# Nanobody variants against a Panagrolaimus BTB domain-containing protein

Target, a BTB domain-containing protein from Panagrolaimus: MKEKSDNCVEIIEFNPEIVEKMIEFCESDDIKEYENCEEDLFKIAHKYEILVLMEFAVEKMAESLSFSNIEARLQIANLYDLKEFKKWCMQFVFRNNIEIEY

Starting nanobody, numbered sequentially like the target: QVQLVQSGGGLVQAGGSLRLSCAASVRFFFGQTVGWYRQAPGKQRELVADILGFGGTFYADSGKGRFTISRDNAKNTVYLQMNRLKPEDTAVYYCHAGSLLSSTEDAWGQGTQVTVSS

All structures and binding outcomes here are computed predictions, with no experimental measurements behind them.

## Leu100 to Met

Q: What happens when the nanobody's CDR3 Leu100 becomes Met?

A: The variant underperforms the starting design in silico. Met keeps the backbone hydrogen bond with target Phe85 and the packing against Val58 and Trp88, but trades Glu59 for Ala62. Binder Leu101 and Phe58 also change partners, so the cost may lie in this wider rearrangement.

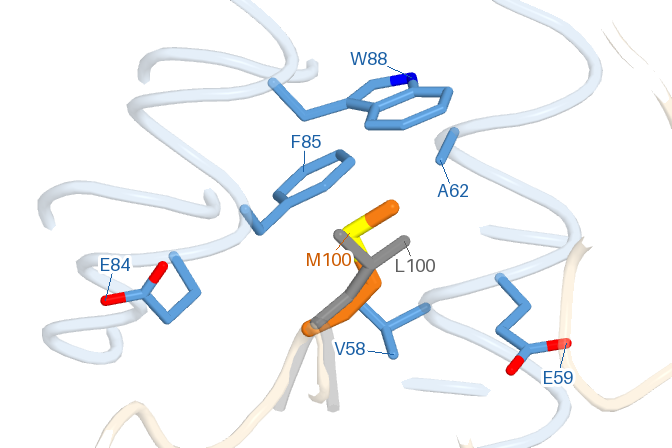
Leu100 to Met near target Val58, Ala62 and Trp88, with the old side chain gray, the new one orange and target residues blue. Here and below, any dashes link polar atoms that lie close in one sampled model; the text goes by what most predictions agree on, which may be fewer bonds.

## Gly53 to Tyr

Q: How does the design fare with Tyr replacing Gly53 in CDR2?

A: It is predicted to bind better and becomes the current lead. Both residues make a backbone hydrogen bond to target Glu59, and the ring adds no packing of its own. The benefit may be indirect: in CDR1, Phe29 now reaches target Val52 and Glu55, and Phe30 reaches Phe25, although CDR3 loses some contact.

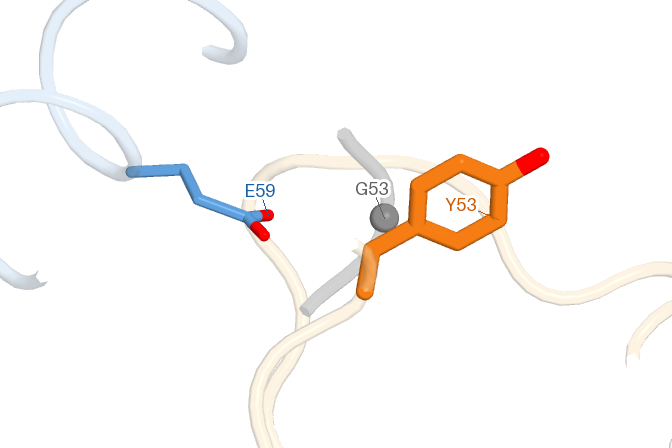
Gly53 to Tyr beside target Glu59.

## Leu52 to Met and Leu100 to Asp

Q: What follows from Met at CDR2 position 52 together with Asp at 100?

A: The pair is predicted to be severely damaging. Met52 loses target Glu63. Asp100 leaves Val58 and Glu59 and hydrogen-bonds to the target backbone from Lys83 to Phe85, while CDR1 loses its recent gains. Putting a charge where leucine covered a hydrophobic surface is a plausible cause, though the swaps are not separated here.

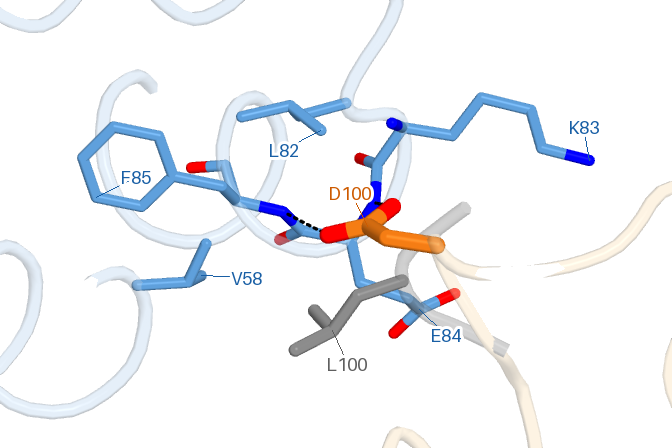
Leu100 to Asp near target Val58 and Leu82 to Phe85, with the old binder laid onto the new pose.

## Phe29 to Tyr and Phe54 to Leu

Q: What is the effect of Tyr at CDR1 position 29 plus Leu at CDR2 position 54?

A: They are predicted to be tolerated, with about the same result, and the current lead stays. Tyr29 keeps target Glu55 but loses Val52. Leu54 gives up Phe56 while retaining Lys60 and the backbone hydrogen bond to Glu59. This suggests that position 54 does not need an aromatic ring.

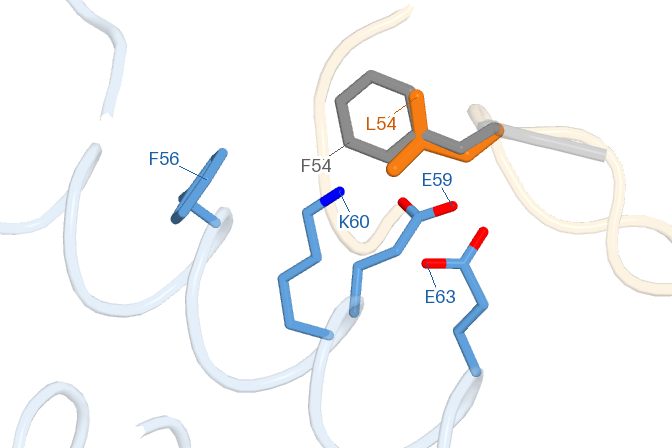
Phe54 to Leu near target Phe56, Glu59 and Lys60.

## Leu101 to Glu

Q: How does Glu do in place of CDR3 Leu101?

A: This variant is predicted to bind far worse, and its placement on the target becomes uncertain. Leucine lies against target Phe42, Met54, Glu55 and Val58. A carboxylate there would probably have to shed water among hydrophobic side chains while facing the like charge of Glu55.

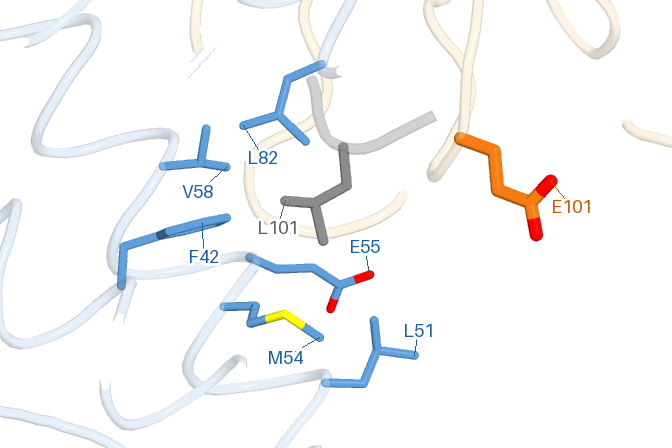
Leu101 to Glu near target Phe42, Met54, Glu55 and Val58, with the variant laid onto the earlier design's pose.

## Asp50 to Gly and Leu100 to Thr

Q: What if CDR2 Asp50 becomes Gly while Leu100 becomes Thr?

A: The variant underperforms badly in silico, with no reliable binding arrangement. In the current lead, Asp50 rests against target Trp88, and Leu100 against Val58, Glu59 and Phe85. Gly has no side chain and Thr is shorter and more polar than Leu, so either could leave a gap.

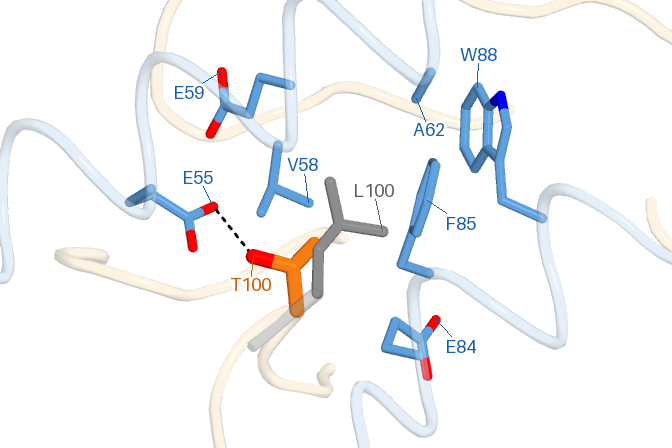
Leu100 to Thr near target Val58, Glu59, Phe85 and Trp88.

## Phe30 to Leu and Phe54 to Gly

Q: How does the nanobody respond to Leu at CDR1 position 30 and Gly at 54?

A: The combination is predicted to be advantageous and becomes the current lead, keeping Tyr53. Leu30 leaves target Phe25 and Val52, holds Glu55 and Phe56, and adds Glu59. Gly54 loses the ring's packing but keeps its backbone hydrogen bond to Glu59. Smaller residues may let both loops settle around this helix, though neither swap can be credited alone.

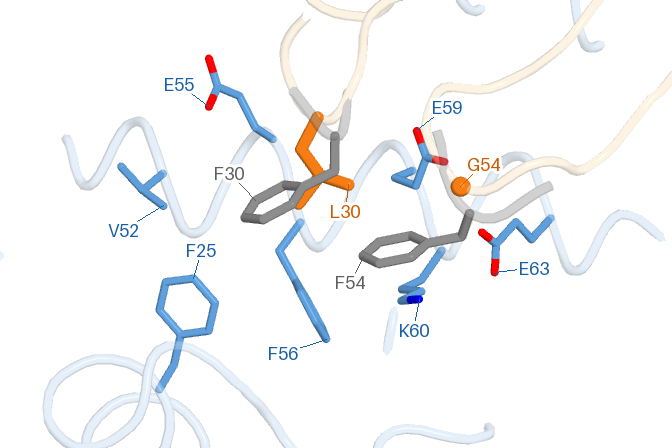
Phe30 to Leu and Phe54 to Gly near target Glu55, Phe56 and Glu59.

## Leu52 to Ile and Leu100 to Arg

Q: What comes of pairing Ile at 52 with Arg at 100?

A: The pair is expected to hurt binding and is dropped. Ile52 touches the same target residues as leucine: Ala62, Glu63 and Trp88. Arg100 gains Ala62 and a salt bridge to Glu59, but no longer makes the backbone hydrogen bond with Phe85. The salt bridge may not repay the cost of partly burying a charge, or isoleucine's different branching may fit poorly.

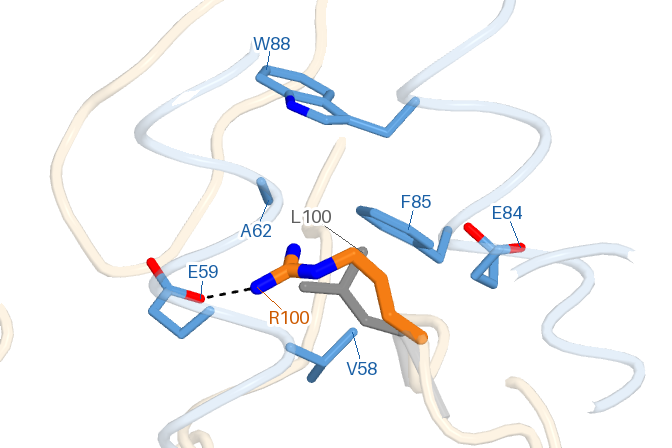
Leu100 to Arg near target Val58, Glu59, Ala62 and Phe85.

## Tyr53 to Ser and Gly54 to Leu

Q: What happens when neighboring CDR2 positions 53 and 54 become Ser and Leu?

A: The model predicts far worse binding. Both backbone hydrogen bonds to target Glu59 survive, and Leu54 even adds packing against it, so the contacts do not explain the drop. Leu54 was tolerated earlier, which casts some suspicion on losing Tyr53, but the surrounding residues differed then.

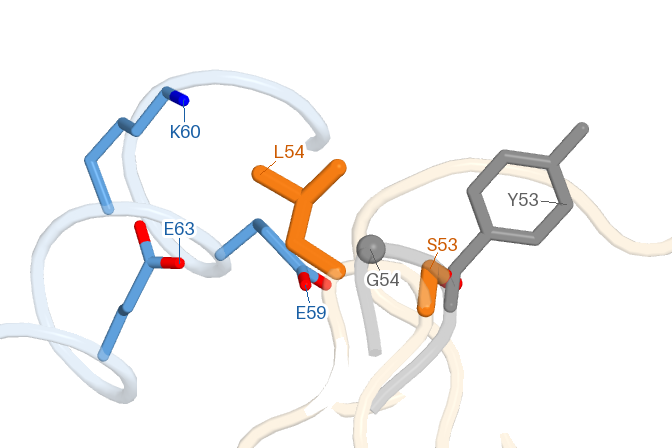
Tyr53 to Ser and Gly54 to Leu near target Glu59, Lys60 and Glu63.

## Thr57 to Ala and Leu101 to Ile

Q: How do Ala at CDR2 position 57 and Ile at 101 compare with the current lead?

A: They perform about equally in silico, so the current lead stays. Position 57 only grazes target Trp88 with either side chain. Ile101 keeps Glu55 and Val58 and exchanges Phe42 and Met54 for Leu51. This patch seems able to accept a differently shaped hydrophobic residue.

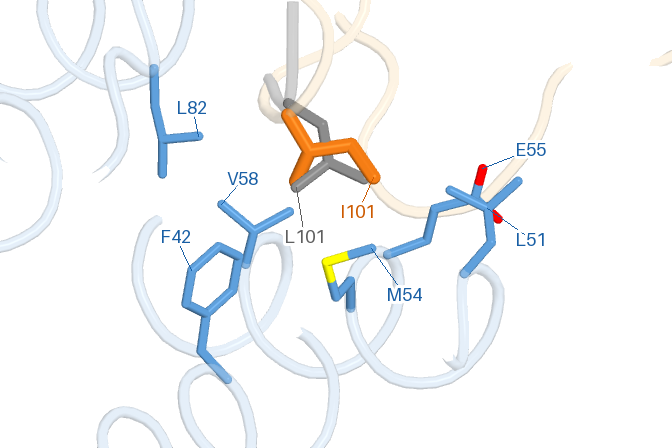
Leu101 to Ile near target Phe42, Leu51, Met54 and Val58.

## Thr57 to Ala, Leu100 to Met and Leu101 to Ile

Q: What if those same swaps are joined by Met at 100?

A: This variant outperforms the current lead in silico, and all three swaps are carried forward. Met100 keeps target Val58, Glu84 and Phe85 and adds Ala62, though the backbone bond to Phe85 goes. Ile101 now reaches Met54 as well as Leu51, and binder Ser103 gains Leu51 and a hydrogen bond to Glu55. Ala57 stays peripheral.

Met100 is the only difference from the previous variant, so it appears to help here. Since it underperformed in the starting design, its value probably depends on the residues around it.

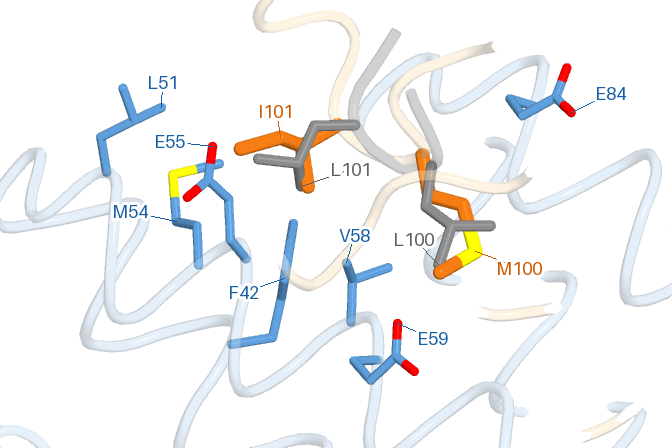
Leu100 to Met and Leu101 to Ile near target Leu51, Met54, Glu55, Val58 and Glu84.

## Leu52 to Thr

Q: How does the design fare with Thr alone at position 52?

A: Binding is predicted to be worse. Leucine spans target Ala62, Glu63 and Trp88, whereas threonine reaches only Trp88. Binder Ser103 also loses its hold on Leu51 and Glu55. The shorter, more polar side chain probably cannot fill the space between these target helices.

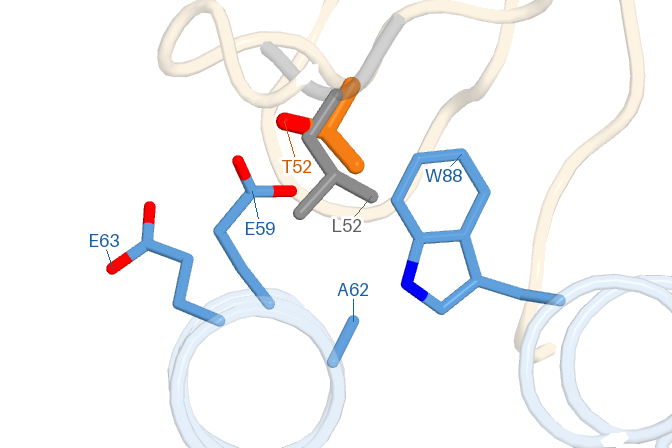
Leu52 to Thr near target Ala62, Glu63 and Trp88.

## Leu52 to Tyr, Ala57 to Val and Ser103 to Gly

Q: What results from Tyr at 52, Val at 57 and Gly at CDR3 position 103?

A: Together they are expected to hurt greatly. Tyr52 adds target Glu59 to leucine's partners, and Val57 remains marginal. Gly103 loses serine's contacts with Leu51 and Glu55. Binder Tyr53 also loses its backbone bond to Glu59, and Leu47 and Asp50 part from target Gln91. The cost may be spread over several of these losses.

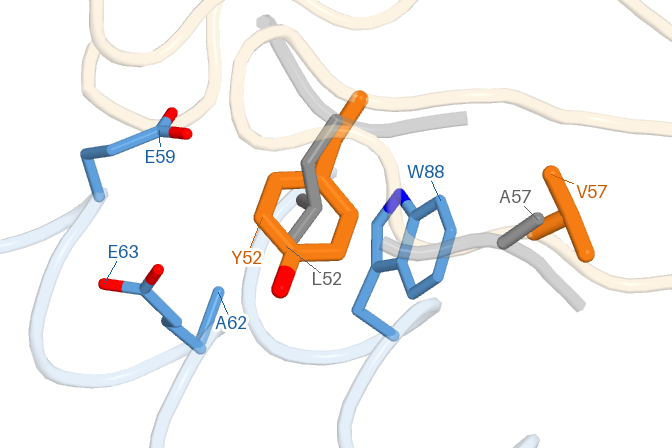
Leu52 to Tyr and Ala57 to Val near target Glu59, Ala62, Glu63 and Trp88.

## Leu52 to Met

Q: What does Met at position 52 do by itself?

A: It underperforms the current lead in silico. Met keeps target Ala62, Glu63 and Trp88 and adds Glu59, while binder Thr33 and Met100 gain Trp88. These extra contacts do not account for the result. One possibility is that the flexible chain fits less snugly than branched leucine.

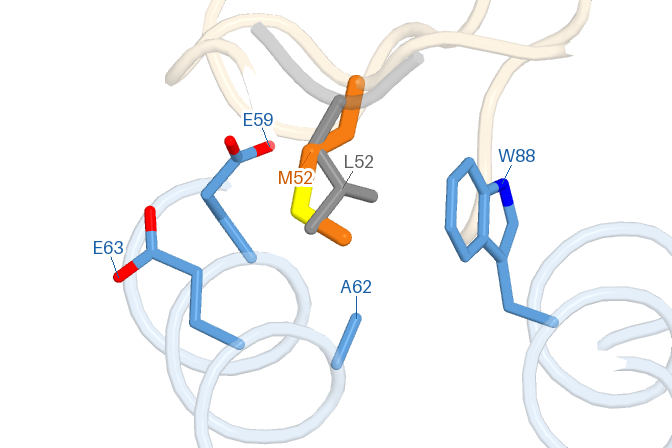
Leu52 to Met near target Glu59, Ala62, Glu63 and Trp88.

## Met100 to Phe and Ile101 to Gln

Q: How does CDR3 fare with Phe at 100 and Gln at 101?

A: The variant is predicted to bind far worse. Phe100 retains methionine's partners and adds target Trp88. Gln101 hydrogen-bonds to Glu55 but abandons the packing on Leu51, Met54 and Val58. Uncovering that hydrophobic patch is a likely cause, consistent with the Glu101 result, although the bulk of Phe100 could contribute.

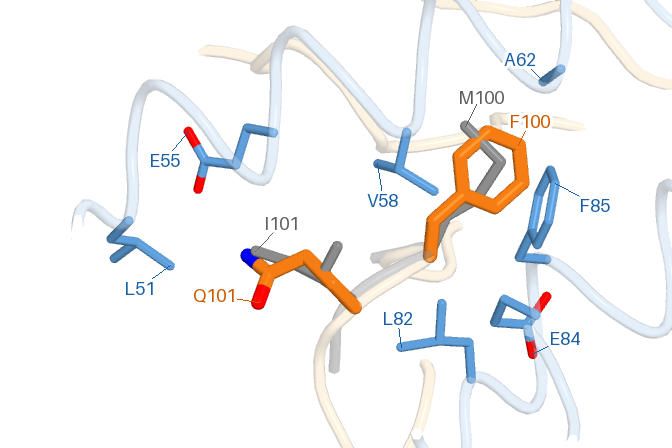
Met100 to Phe and Ile101 to Gln near target Leu51, Glu55, Val58 and Phe85.

## Leu52 to Tyr

Q: What happens with Tyr at 52 as the only swap?

A: It is predicted to be damaging, and the current lead stays. The ring keeps target Glu63 and Trp88 but trades Ala62 for Glu59, and binder Leu47 loses target Gln91. Its bulk may shift the interface. The drop is smaller than when Val57 and Gly103 accompanied it, suggesting that one or both added to that loss.

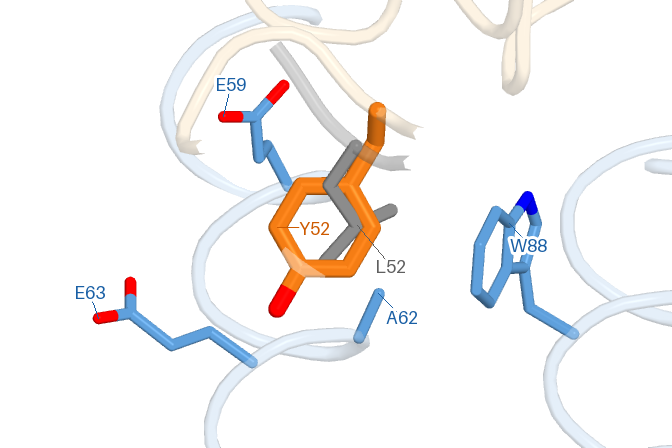
Leu52 to Tyr near target Glu59, Ala62, Glu63 and Trp88.

## What this target wants from a binder

The best design overall carries Leu30, Tyr53, Gly54, Ala57, Met100 and Ile101. It is predicted to bind far better than the start, with a confidently modelled interface.

Final sequence: QVQLVQSGGGLVQAGGSLRLSCAASVRFFLGQTVGWYRQAPGKQRELVADILYGGGAFYADSGKGRFTISRDNAKNTVYLQMNRLKPEDTAVYYCHAGSMISSTEDAWGQGTQVTVSS

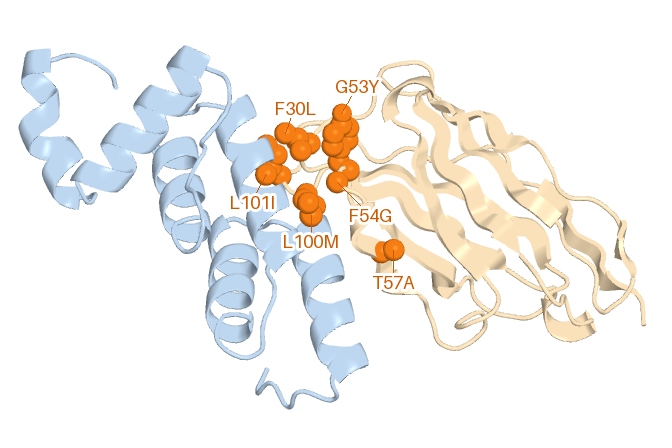
The final complex, with the target pale blue, the binder pale orange and side chains that differ from the start as orange spheres.

The predictions favor aliphatic side chains at the center of the interface. Binder position 101 suits Ile or Leu, lying over target Met54, Glu55 and Val58. Position 100 suits Leu or Met against Val58 and Phe85, with Met favored only in the later background. Position 52 prefers Leu, between Ala62, Glu63 and Trp88, over Thr, Met or Tyr.

Around this core, the models favor Tyr53 and the pairing of Leu30 with Gly54, with the CDR2 backbone hydrogen-bonded to target Glu59. Binder Ser103 bonds to target Glu55, while Asp50 and Phe58 meet Trp88 and Gln91, though none of these three was changed alone.

The predictions argue against charged or polar side chains at 100 and 101, even those offering a salt bridge or hydrogen bond. They also warn against choosing a swap simply because it touches more of the target.